The target is barstar, with the sequence: MIDLQVRTELGDTVARGDRGFDWTQEFIDLDRSVYPLLSGVCAYLDTVFNQRQVPMLLEELDRLPEGRVLSEASRGEIRRLCSMVSERSHCYLWFVGD

The starting antibody Fv, with heavy (HC) and light (LC) chains each numbered sequentially, is: VH: QVQLVQSGAEVKKPGSSVKVSCKASGGSISNSIISWVRQAPGQGLEWMGWILPIYGTTNYAQKFQGRVIITADESSNTAYMELNSLKSEDTAVYYCAKDRRVVVIAGGQIITGELAIWGQGTMVTVSS VL: DIVLTQTPLSLPVSLGDQASISCRSSQSLVDGAGGDYLHWYLQKPGQSPKLLIYKASKLESGVPDRFSGSGSGTDFTLKISRVEAEDLGVYFCSQGVTGSSITFGAGTKLELK

A model of the two together, with the target as the first chain:
């Protein structure tokens, strides 16, 4: 299970996703040449995206095959939290592993 | 809780090599950064390098590049540090240490250096 | 490599004193993940180093609240509000800013007057 958080520069959590998502084999098998950002996400580690990377992450999300890799609910959470990071300096999107 | 247990003290001659082991229990080394840090008698701490086994990635301090080899055996949950071409100034206690949490910045850069769990240390003495 | 300069190198105290140790970095320790990647360790005689404070100000589990860390960017301070005998030893600051080697300060020996 990978959880989603928005954190400040000091590491304080200011928003959370409600559901997170499973690190499935479909996710693990993402082609790194097509999905360089999403394919770097791993359940064993934390992965952090800054405000400049958010647009690139959203483009990768939009290119994912419909109904595969991530549920629409999980995609919706990622988009909502990305919007929060885009609106404020010094906020970061965290994919929190186990 | 995670513990790191190192191999025993060694006495070596100049020009030889030493390989120190660091066995983890209570957690897997695969998703951990394991650093090696040494301390000469009466001196400060000197980082030698680290390994992140899940990616097969190593990073070595420039001073030790070419002499140090850091490896991991995930099946035995053990990290190793080998130091070649030993000199008397390599006499030191060698520690393994595990980072508190591994964080990857998107694009592949790794945040490290929060050394939360330390082995007991291994004394390596180099004398003729 | 990022150089960390600790001052003082020796800090004589009486038990119950307040103690303050400085660490200055040759470069900013703020990273793209946020926060200052400056950490503090205590090494007691005959023991392995132990992490006290990570990311400038966060106390590691089990560390007494008489310890505090502050600072940002290049200038950092460790404070002990009331020194106890168990606090004696050598204090090291360290950094692990992304893409750099891990480096340590030279150490500050906290010792009785």
């Amino acid at each position: 299970m990978i959880d989603l958080q928005v954190r400040t520069e000091l590491g304080d959590t200011v928003a959370r996703g409600d559901r997170g998502f499973d690190w499935t084999q479909e996710f693990i098998d993402l082609d790194r040449s097509v999905y360089p950002l999403l394919s770097g996400v791993c359940a064993y580690l934390d992965t952090v995206f800054n405000q400049r990377q958010v647009p690139m992450l959203l483009e990768e999300l939009d290119r994912l095959p419909e109904g595969r890799v991530l549920s629409e609910a999980s995609r919706g959470e990622i988009r909502r939290l990305c919007s929060m990071v885009s609106e404020r300096s010094h906020c970061y999107l965290w994919f929190v592993g186990d | 809780q995670v513990q790191l247990v190192q191999s025993g003290a060694e006495v070596k001659k100049p020009g030889s090599s030493v390989k120190v082991s660091c066995k983890a229990s209570g957690g897997s080394i695969s998703n951990s950064i394991i650093s090696w840090v040494r301390q000469a008698p009466g001196q400060g701490l000197e980082w030698m390098g680290w390994i992140l086994p899940i990616y097969g990635t190593t990073n070595y301090a420039q001073k030790f590049q070419g002499r140090v080899i850091i490896t991991a055996d995930e099946s035995s949950n053990t990290a190793y540090m080998e130091l070649n071409s030993l000199k008397s100034e390599d006499t030191a206690v060698y520690y393994c240490a595990k980072d508190r949490r591994v964080v990857v910045i998107a694009g592949g850069q790794i945040i490290t250096g929060e050394l939360a769990i330390w082995g007991q240390g291994t004394m390596v003495t180099v004398s003729s | 490599d990022i150089v960390l300069t600790q001052t003082p190198l020796s800090l004589p105290v009486s038990l119950g004193d307040q103690a303050s140790i400085s660490c200055r970095s040759s470069q900013s320790l703020v990273d793209g993940a946020g926060g200052d990647y400056l950490h503090w360790y205590l090494q007691k005689p005959g023991q392995s180093p132990k992490l006290l404070i990570y990311k400038a100000s966060k106390l590691e589990s089990g560390v007494p609240d008489r310890f505090s860390g502050s600072g940002s960017g290049t200038d950092f301070t460790l404070k002990i509000s009331r020194v106890e005998a168990e606090d004696l030893g050598v204090y090291f600051c360290s950094q692990g800013v992304t893409g750099s080697s891990i480096t340590f300060g030279a150490g500050t020996k906290l010792e009785l007057k």

Every structure and outcome here is a computed prediction, unconfirmed by experiment.

Does HC I54A with LC V30T, G34T and G35E give barstar a stronger partner than the starting design? No, a weaker one is predicted, with no reliable pose. Originally HC Ile54 rests against barstar Tyr44, and LC Gly35 shares a backbone hydrogen bond with barstar Glu9. Alanine offers less packing surface and glutamate may repel Glu9, but neither effect is isolated.

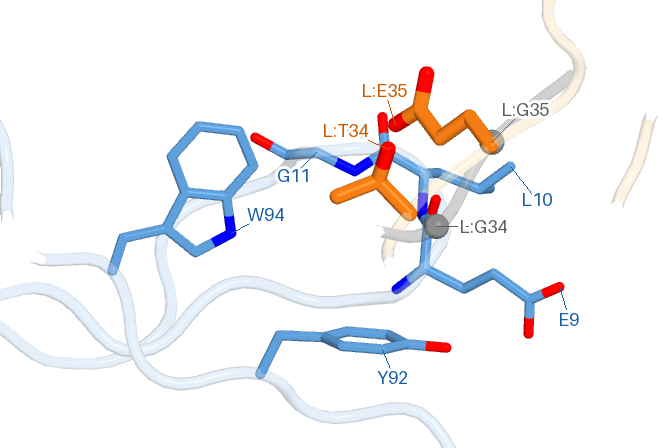
LC G34T and G35E are overlaid on the earlier pose near barstar Glu9, Tyr92 and Trp94, with old side chains gray, new ones orange and target residues blue. Dashes in these pictures mark polar contacts in a single prediction; a bond that most other predictions lack is treated as absent in the text.

How does binding fare with HC I54S and I105V plus LC K58V? It is impaired in the prediction, and the pose is uncertain. Both HC substitutions trim hydrophobic side chains, one lying against barstar Tyr44 and one grazing its Val48, so lost packing is plausible.

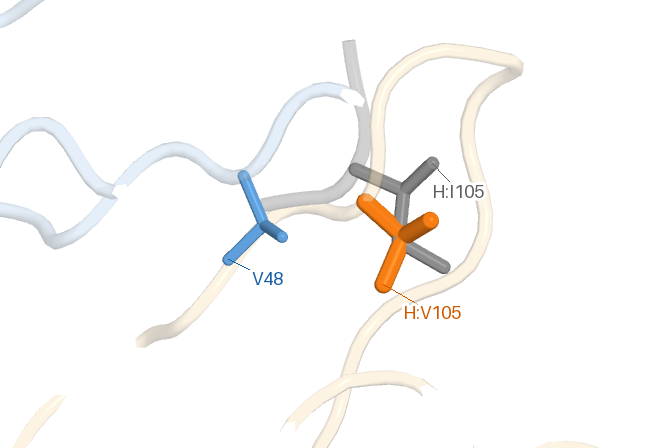
HC I105V is shown beside barstar Val48.

Do HC V102M, V103I and I105L with LC G35R weaken or strengthen binding? They weaken predicted binding, leaving no dependable pose. HC Val102 pairs its backbone with barstar Asp46, while HC Val103 lies against that residue and barstar Trp94. Larger side chains might disturb this fit.

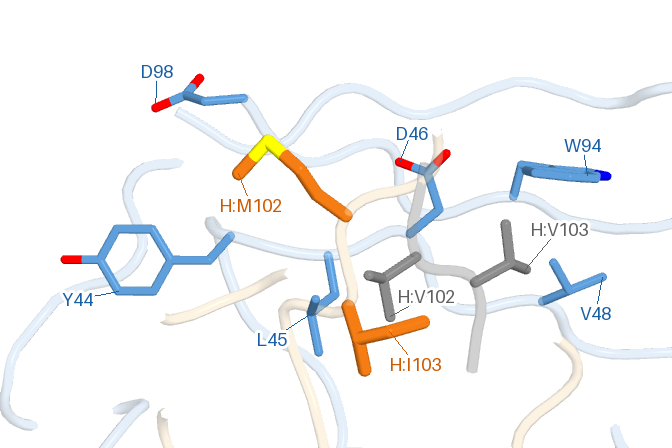
HC V103I and V102M are overlaid on the earlier pose near barstar Leu45, Asp46 and Trp94.

Does LC G32K alone make a stronger partner? No, the modelled partner is weaker and cannot be placed confidently. The glycine only brushes barstar Tyr92, so contacts explain little. The starting design remains the current lead.

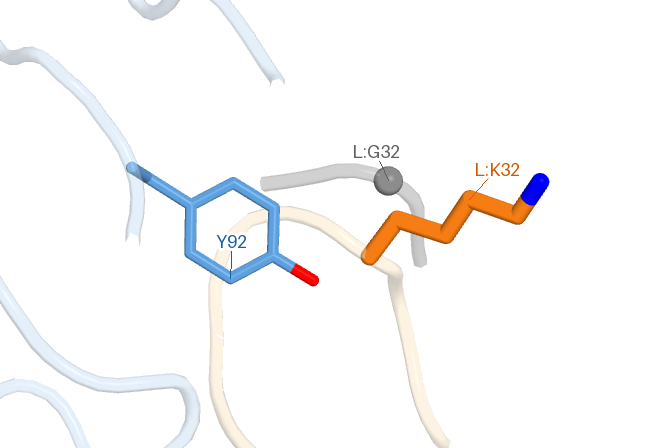
LC G32K is shown beside barstar Tyr92.

What do HC V104R, I105Y and A106V do to binding? They impair it in the model, and no clear pose emerges. HC Val104 and Ala106 originally make backbone hydrogen bonds along barstar's Asp46 to Val48 strand. Three bulkier residues in a row may obstruct that pairing.

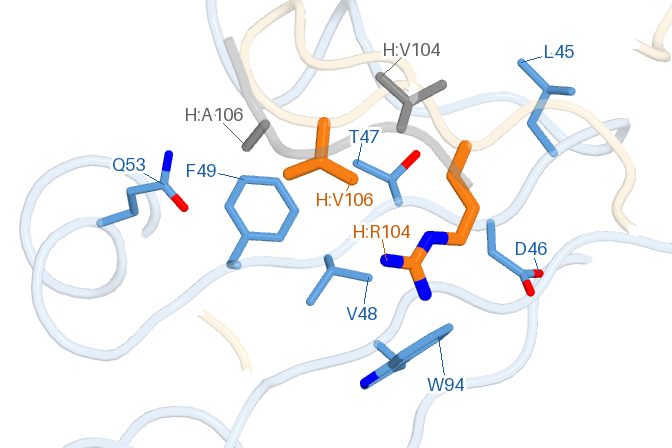
HC V104R and A106V are overlaid on the earlier pose near barstar Asp46, Val48 and Gln53.

Is binding weaker or stronger with HC S30R and T58I plus LC G34V? It is predicted to be stronger, and this design becomes the current lead. Where glycine hardly reached the target, LC Val34 packs against barstar Trp94, and LC Ala33 gains contact with barstar Tyr92. Covering these aromatic rings is the likely benefit, since neither HC position makes steady contact, though the substitutions are not separated.

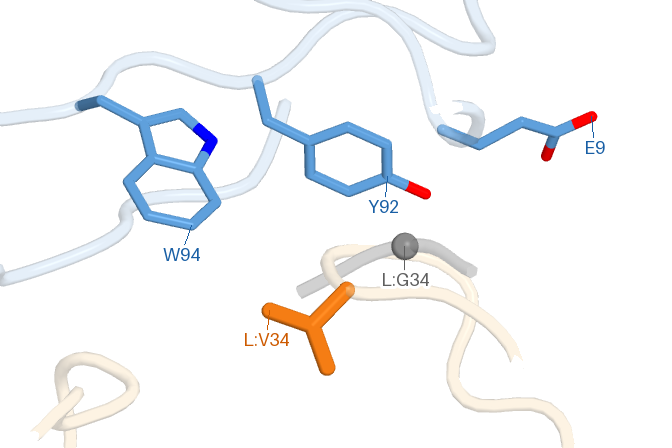
LC G34V is shown with barstar Glu9, Tyr92 and Trp94.

Do HC I29V and Y55R with LC D31L make a stronger partner than the current lead? Yes, a stronger one is predicted, and all three carry forward. HC Arg55 keeps the tyrosine's contact with barstar Leu45, which HC Ile54 now also meets, although HC Arg101 loses its packing against barstar Asp46. LC D31L removes a negative charge near barstar Glu9, which may ease repulsion.

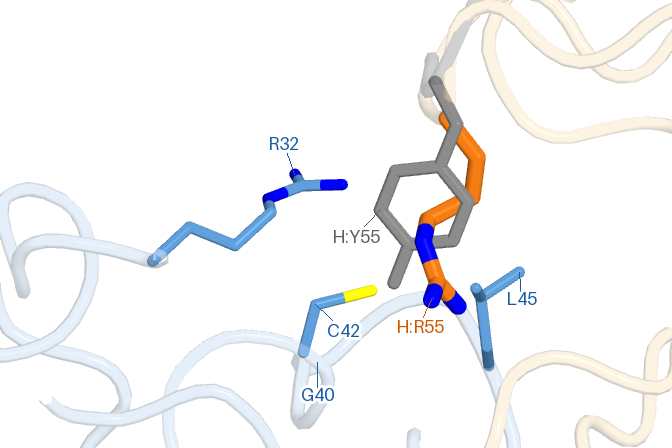
HC Y55R is shown with barstar Gly40, Cys42 and Leu45.

How would you describe binding after HC I34F, V103T and I105L plus LC G32K? Predicted binding improves, making this the current lead. HC Leu105 settles against barstar Val48 and LC Lys32 against the oppositely charged barstar Glu9, both formerly glancing contacts. HC Thr103 retains the valine's contacts with barstar Asp46 and Trp94. Recall that LC G32K alone hurt the starting design: its effect may depend on its neighbours, or be outweighed here.

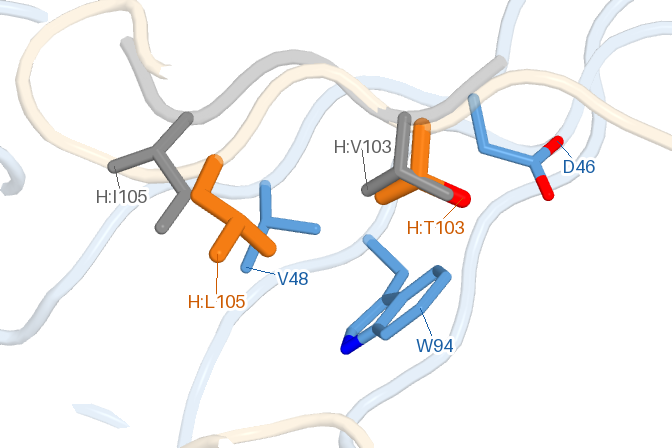
HC V103T and I105L are shown with barstar Asp46, Val48 and Trp94.

Does LC A33M weaken or strengthen binding? It weakens predicted binding sharply. Methionine keeps the backbone bond to barstar Glu9 and the contact with its Tyr92, but LC Val34 comes off barstar Trp94. The longer side chain probably crowds its neighbour away.

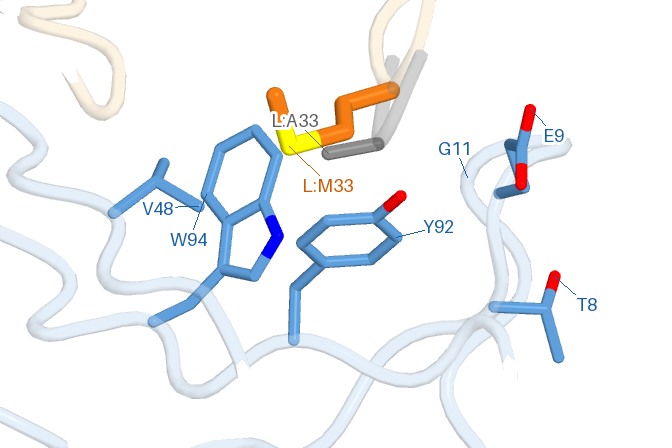
LC A33M is shown with barstar Glu9, Tyr92 and Trp94.

Would HC N31M, T103I and L105N with LC A33V give barstar a stronger partner? No, a far weaker one is expected. Polar HC Asn105 scarcely reaches barstar Val48, and HC Leu52 leaves barstar Leu45. LC Val33 touches more of the target than alanine did, yet LC Val34 again loses barstar Trp94. Extra contacts at one position need not help the whole.

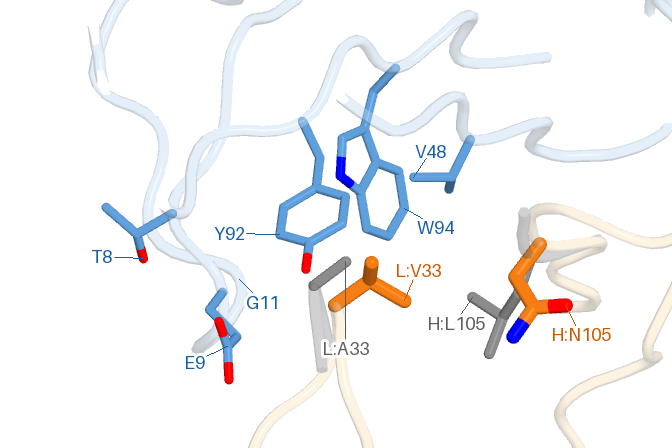
LC A33V and HC L105N are shown with barstar Val48, Tyr92 and Trp94.

What becomes of binding with HC L52F, R101P and G107S plus LC V34G? It is severely impaired in the prediction, with no trustworthy pose. Proline cannot replace the salt bridges from HC Arg101 to barstar Asp46 and Asp98, and LC Gly34 has no side chain to cover barstar Trp94. Either loss could matter.

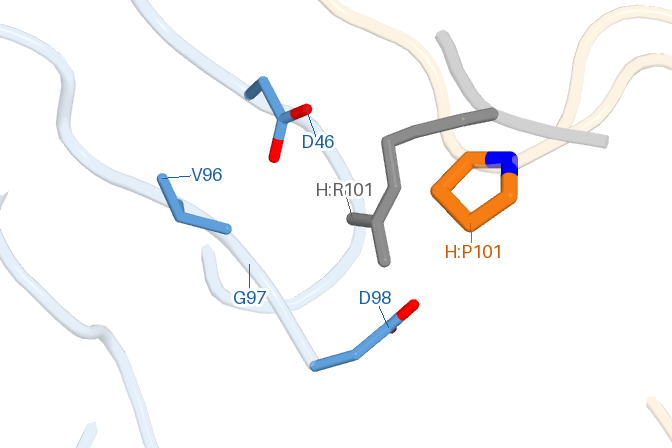
HC R101P is overlaid on the earlier pose near barstar Asp46, Gly97 and Asp98.

Do HC R55L and A106V with LC L31F loosen or tighten binding? They loosen modelled binding greatly. HC Leu55 still meets barstar Leu45 but lacks arginine's hydrogen bond to the target's Gly40 backbone. HC Val106 contacts barstar Phe49 and Gln53 while losing the backbone bond to its Val48, suggesting that a branched residue fits this strand pairing poorly.

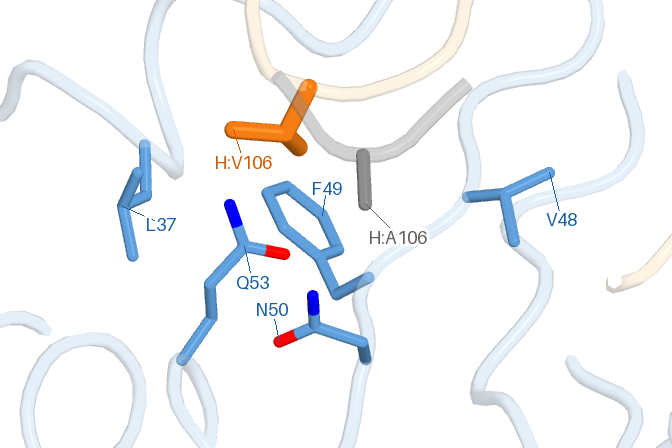
HC A106V is shown with barstar Val48, Phe49 and Gln53.

Do LC K32I, A33I and V34G yield a stronger partner? No, the computed partner is much weaker. Backbone bonding to barstar Glu9 shifts from LC position 33 to 34 and 35, while the lysine's contact with Glu9 and the valine's with barstar Trp94 vanish. The loop appears to slip, and new packing by LC Ile33 does not compensate.

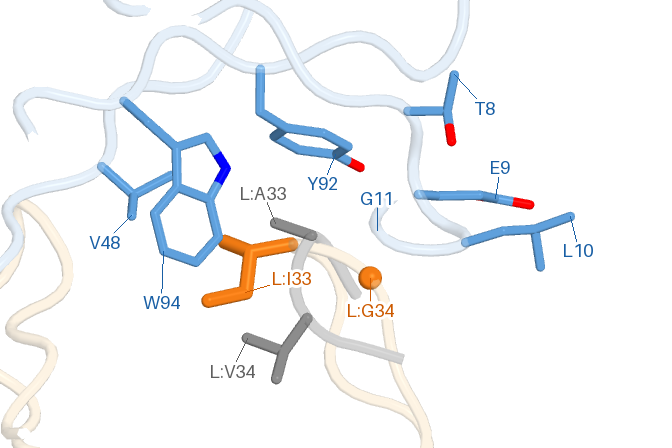
LC A33I and V34G are shown with barstar Glu9, Tyr92 and Trp94.

How does binding respond to HC I33A? It improves in the prediction, and this design becomes the current lead. Neither residue steadily touches the target, but HC Arg101 gains a hydrogen bond to the backbone of barstar Asp98. The smaller side chain may act indirectly, letting the loop bearing Arg101 settle.

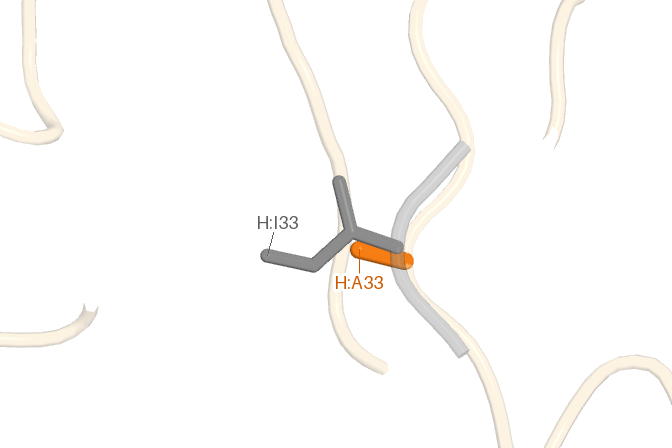
HC I33A is shown, with no barstar residue close enough to draw.

Do HC V102I and A106S with LC G35N weaken or strengthen binding? They weaken predicted binding substantially. Both HC positions keep their backbone bonds, and HC Ser106 even adds a hydrogen bond to barstar Asn50. HC Leu52 loses barstar Leu45, but the contacts do not readily explain so large a drop.

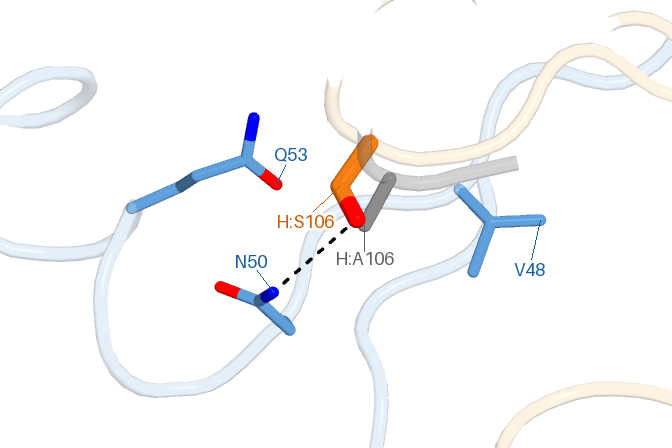
HC A106S is shown with barstar Val48, Asn50 and Gln53.

Can HC L52I give barstar a stronger partner? No, a weaker one is predicted. Leucine packs against barstar Leu45, whereas isoleucine, branching nearer the backbone, only skims it. That loss seems to outweigh new contacts elsewhere with barstar Tyr44 and Trp23.

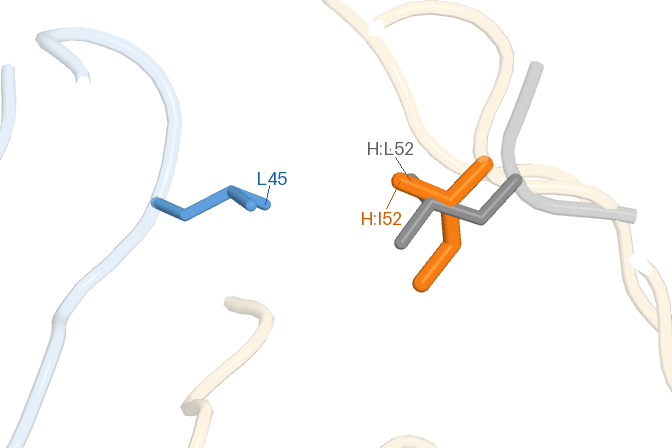
HC L52I is shown beside barstar Leu45.

What is the effect of LC G96D on binding? Predicted binding is essentially unchanged, and the current lead stays. Neither glycine nor aspartate makes steady contact with barstar here.

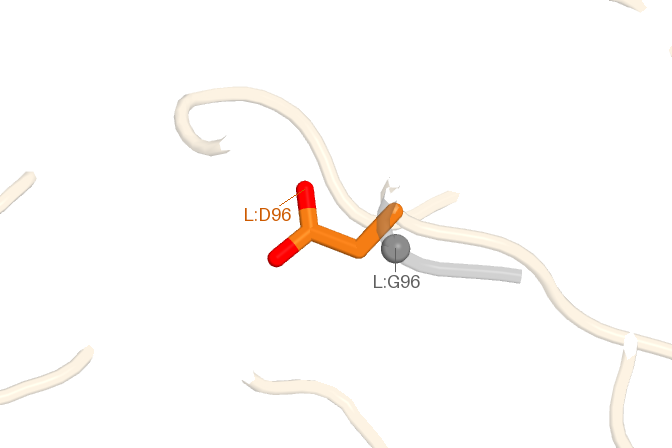
LC G96D is shown, with no barstar residue close enough to draw.

The best design therefore carries HC I29V, S30R, I33A, I34F, Y55R, T58I, V103T and I105L with LC D31L, G32K and G34V. It has a confidently modelled interface and is predicted to bind far better than the start.

Its sequence is: VH: QVQLVQSGAEVKKPGSSVKVSCKASGGSVRNSAFSWVRQAPGQGLEWMGWILPIRGTINYAQKFQGRVIITADESSNTAYMELNSLKSEDTAVYYCAKDRRVTVLAGGQIITGELAIWGQGTMVTVSS VL: DIVLTQTPLSLPVSLGDQASISCRSSQSLVLKAVGDYLHWYLQKPGQSPKLLIYKASKLESGVPDRFSGSGSGTDFTLKISRVEAEDLGVYFCSQGVTGSSITFGAGTKLELK

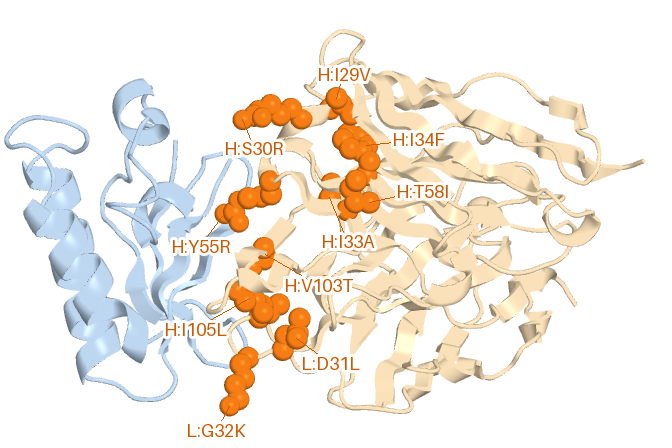
The final complex shows barstar in pale blue and the binder in pale orange, with side chains that differ from the start as orange spheres.

So what does barstar want from a binder? The predictions favor an HC loop whose Val102, Val104 and Ala106 pair backbones with the target's Asp46 to Val48 strand. Alongside, they favor positive HC Arg101 at barstar Asp46 and Asp98, compact HC Thr103 at its Trp94, and hydrophobic HC Leu105 at its Val48. HC Asn31, Leu52, Ile54 and Arg55 cover barstar Tyr44 and Leu45, with leucine preferred over isoleucine at HC position 52. On the LC, the favored pattern is positive Lys32 at barstar Glu9, small Ala33 at its Tyr92, and hydrophobic Val34 at its Trp94.

The predictions also favor alanine over isoleucine at HC position 33, outside the direct contacts. They argue against bulk at LC position 33 and, less certainly because the substitutions come in groups, against enlarging HC Ala106, replacing LC Gly35, or removing HC Arg101 or LC Val34.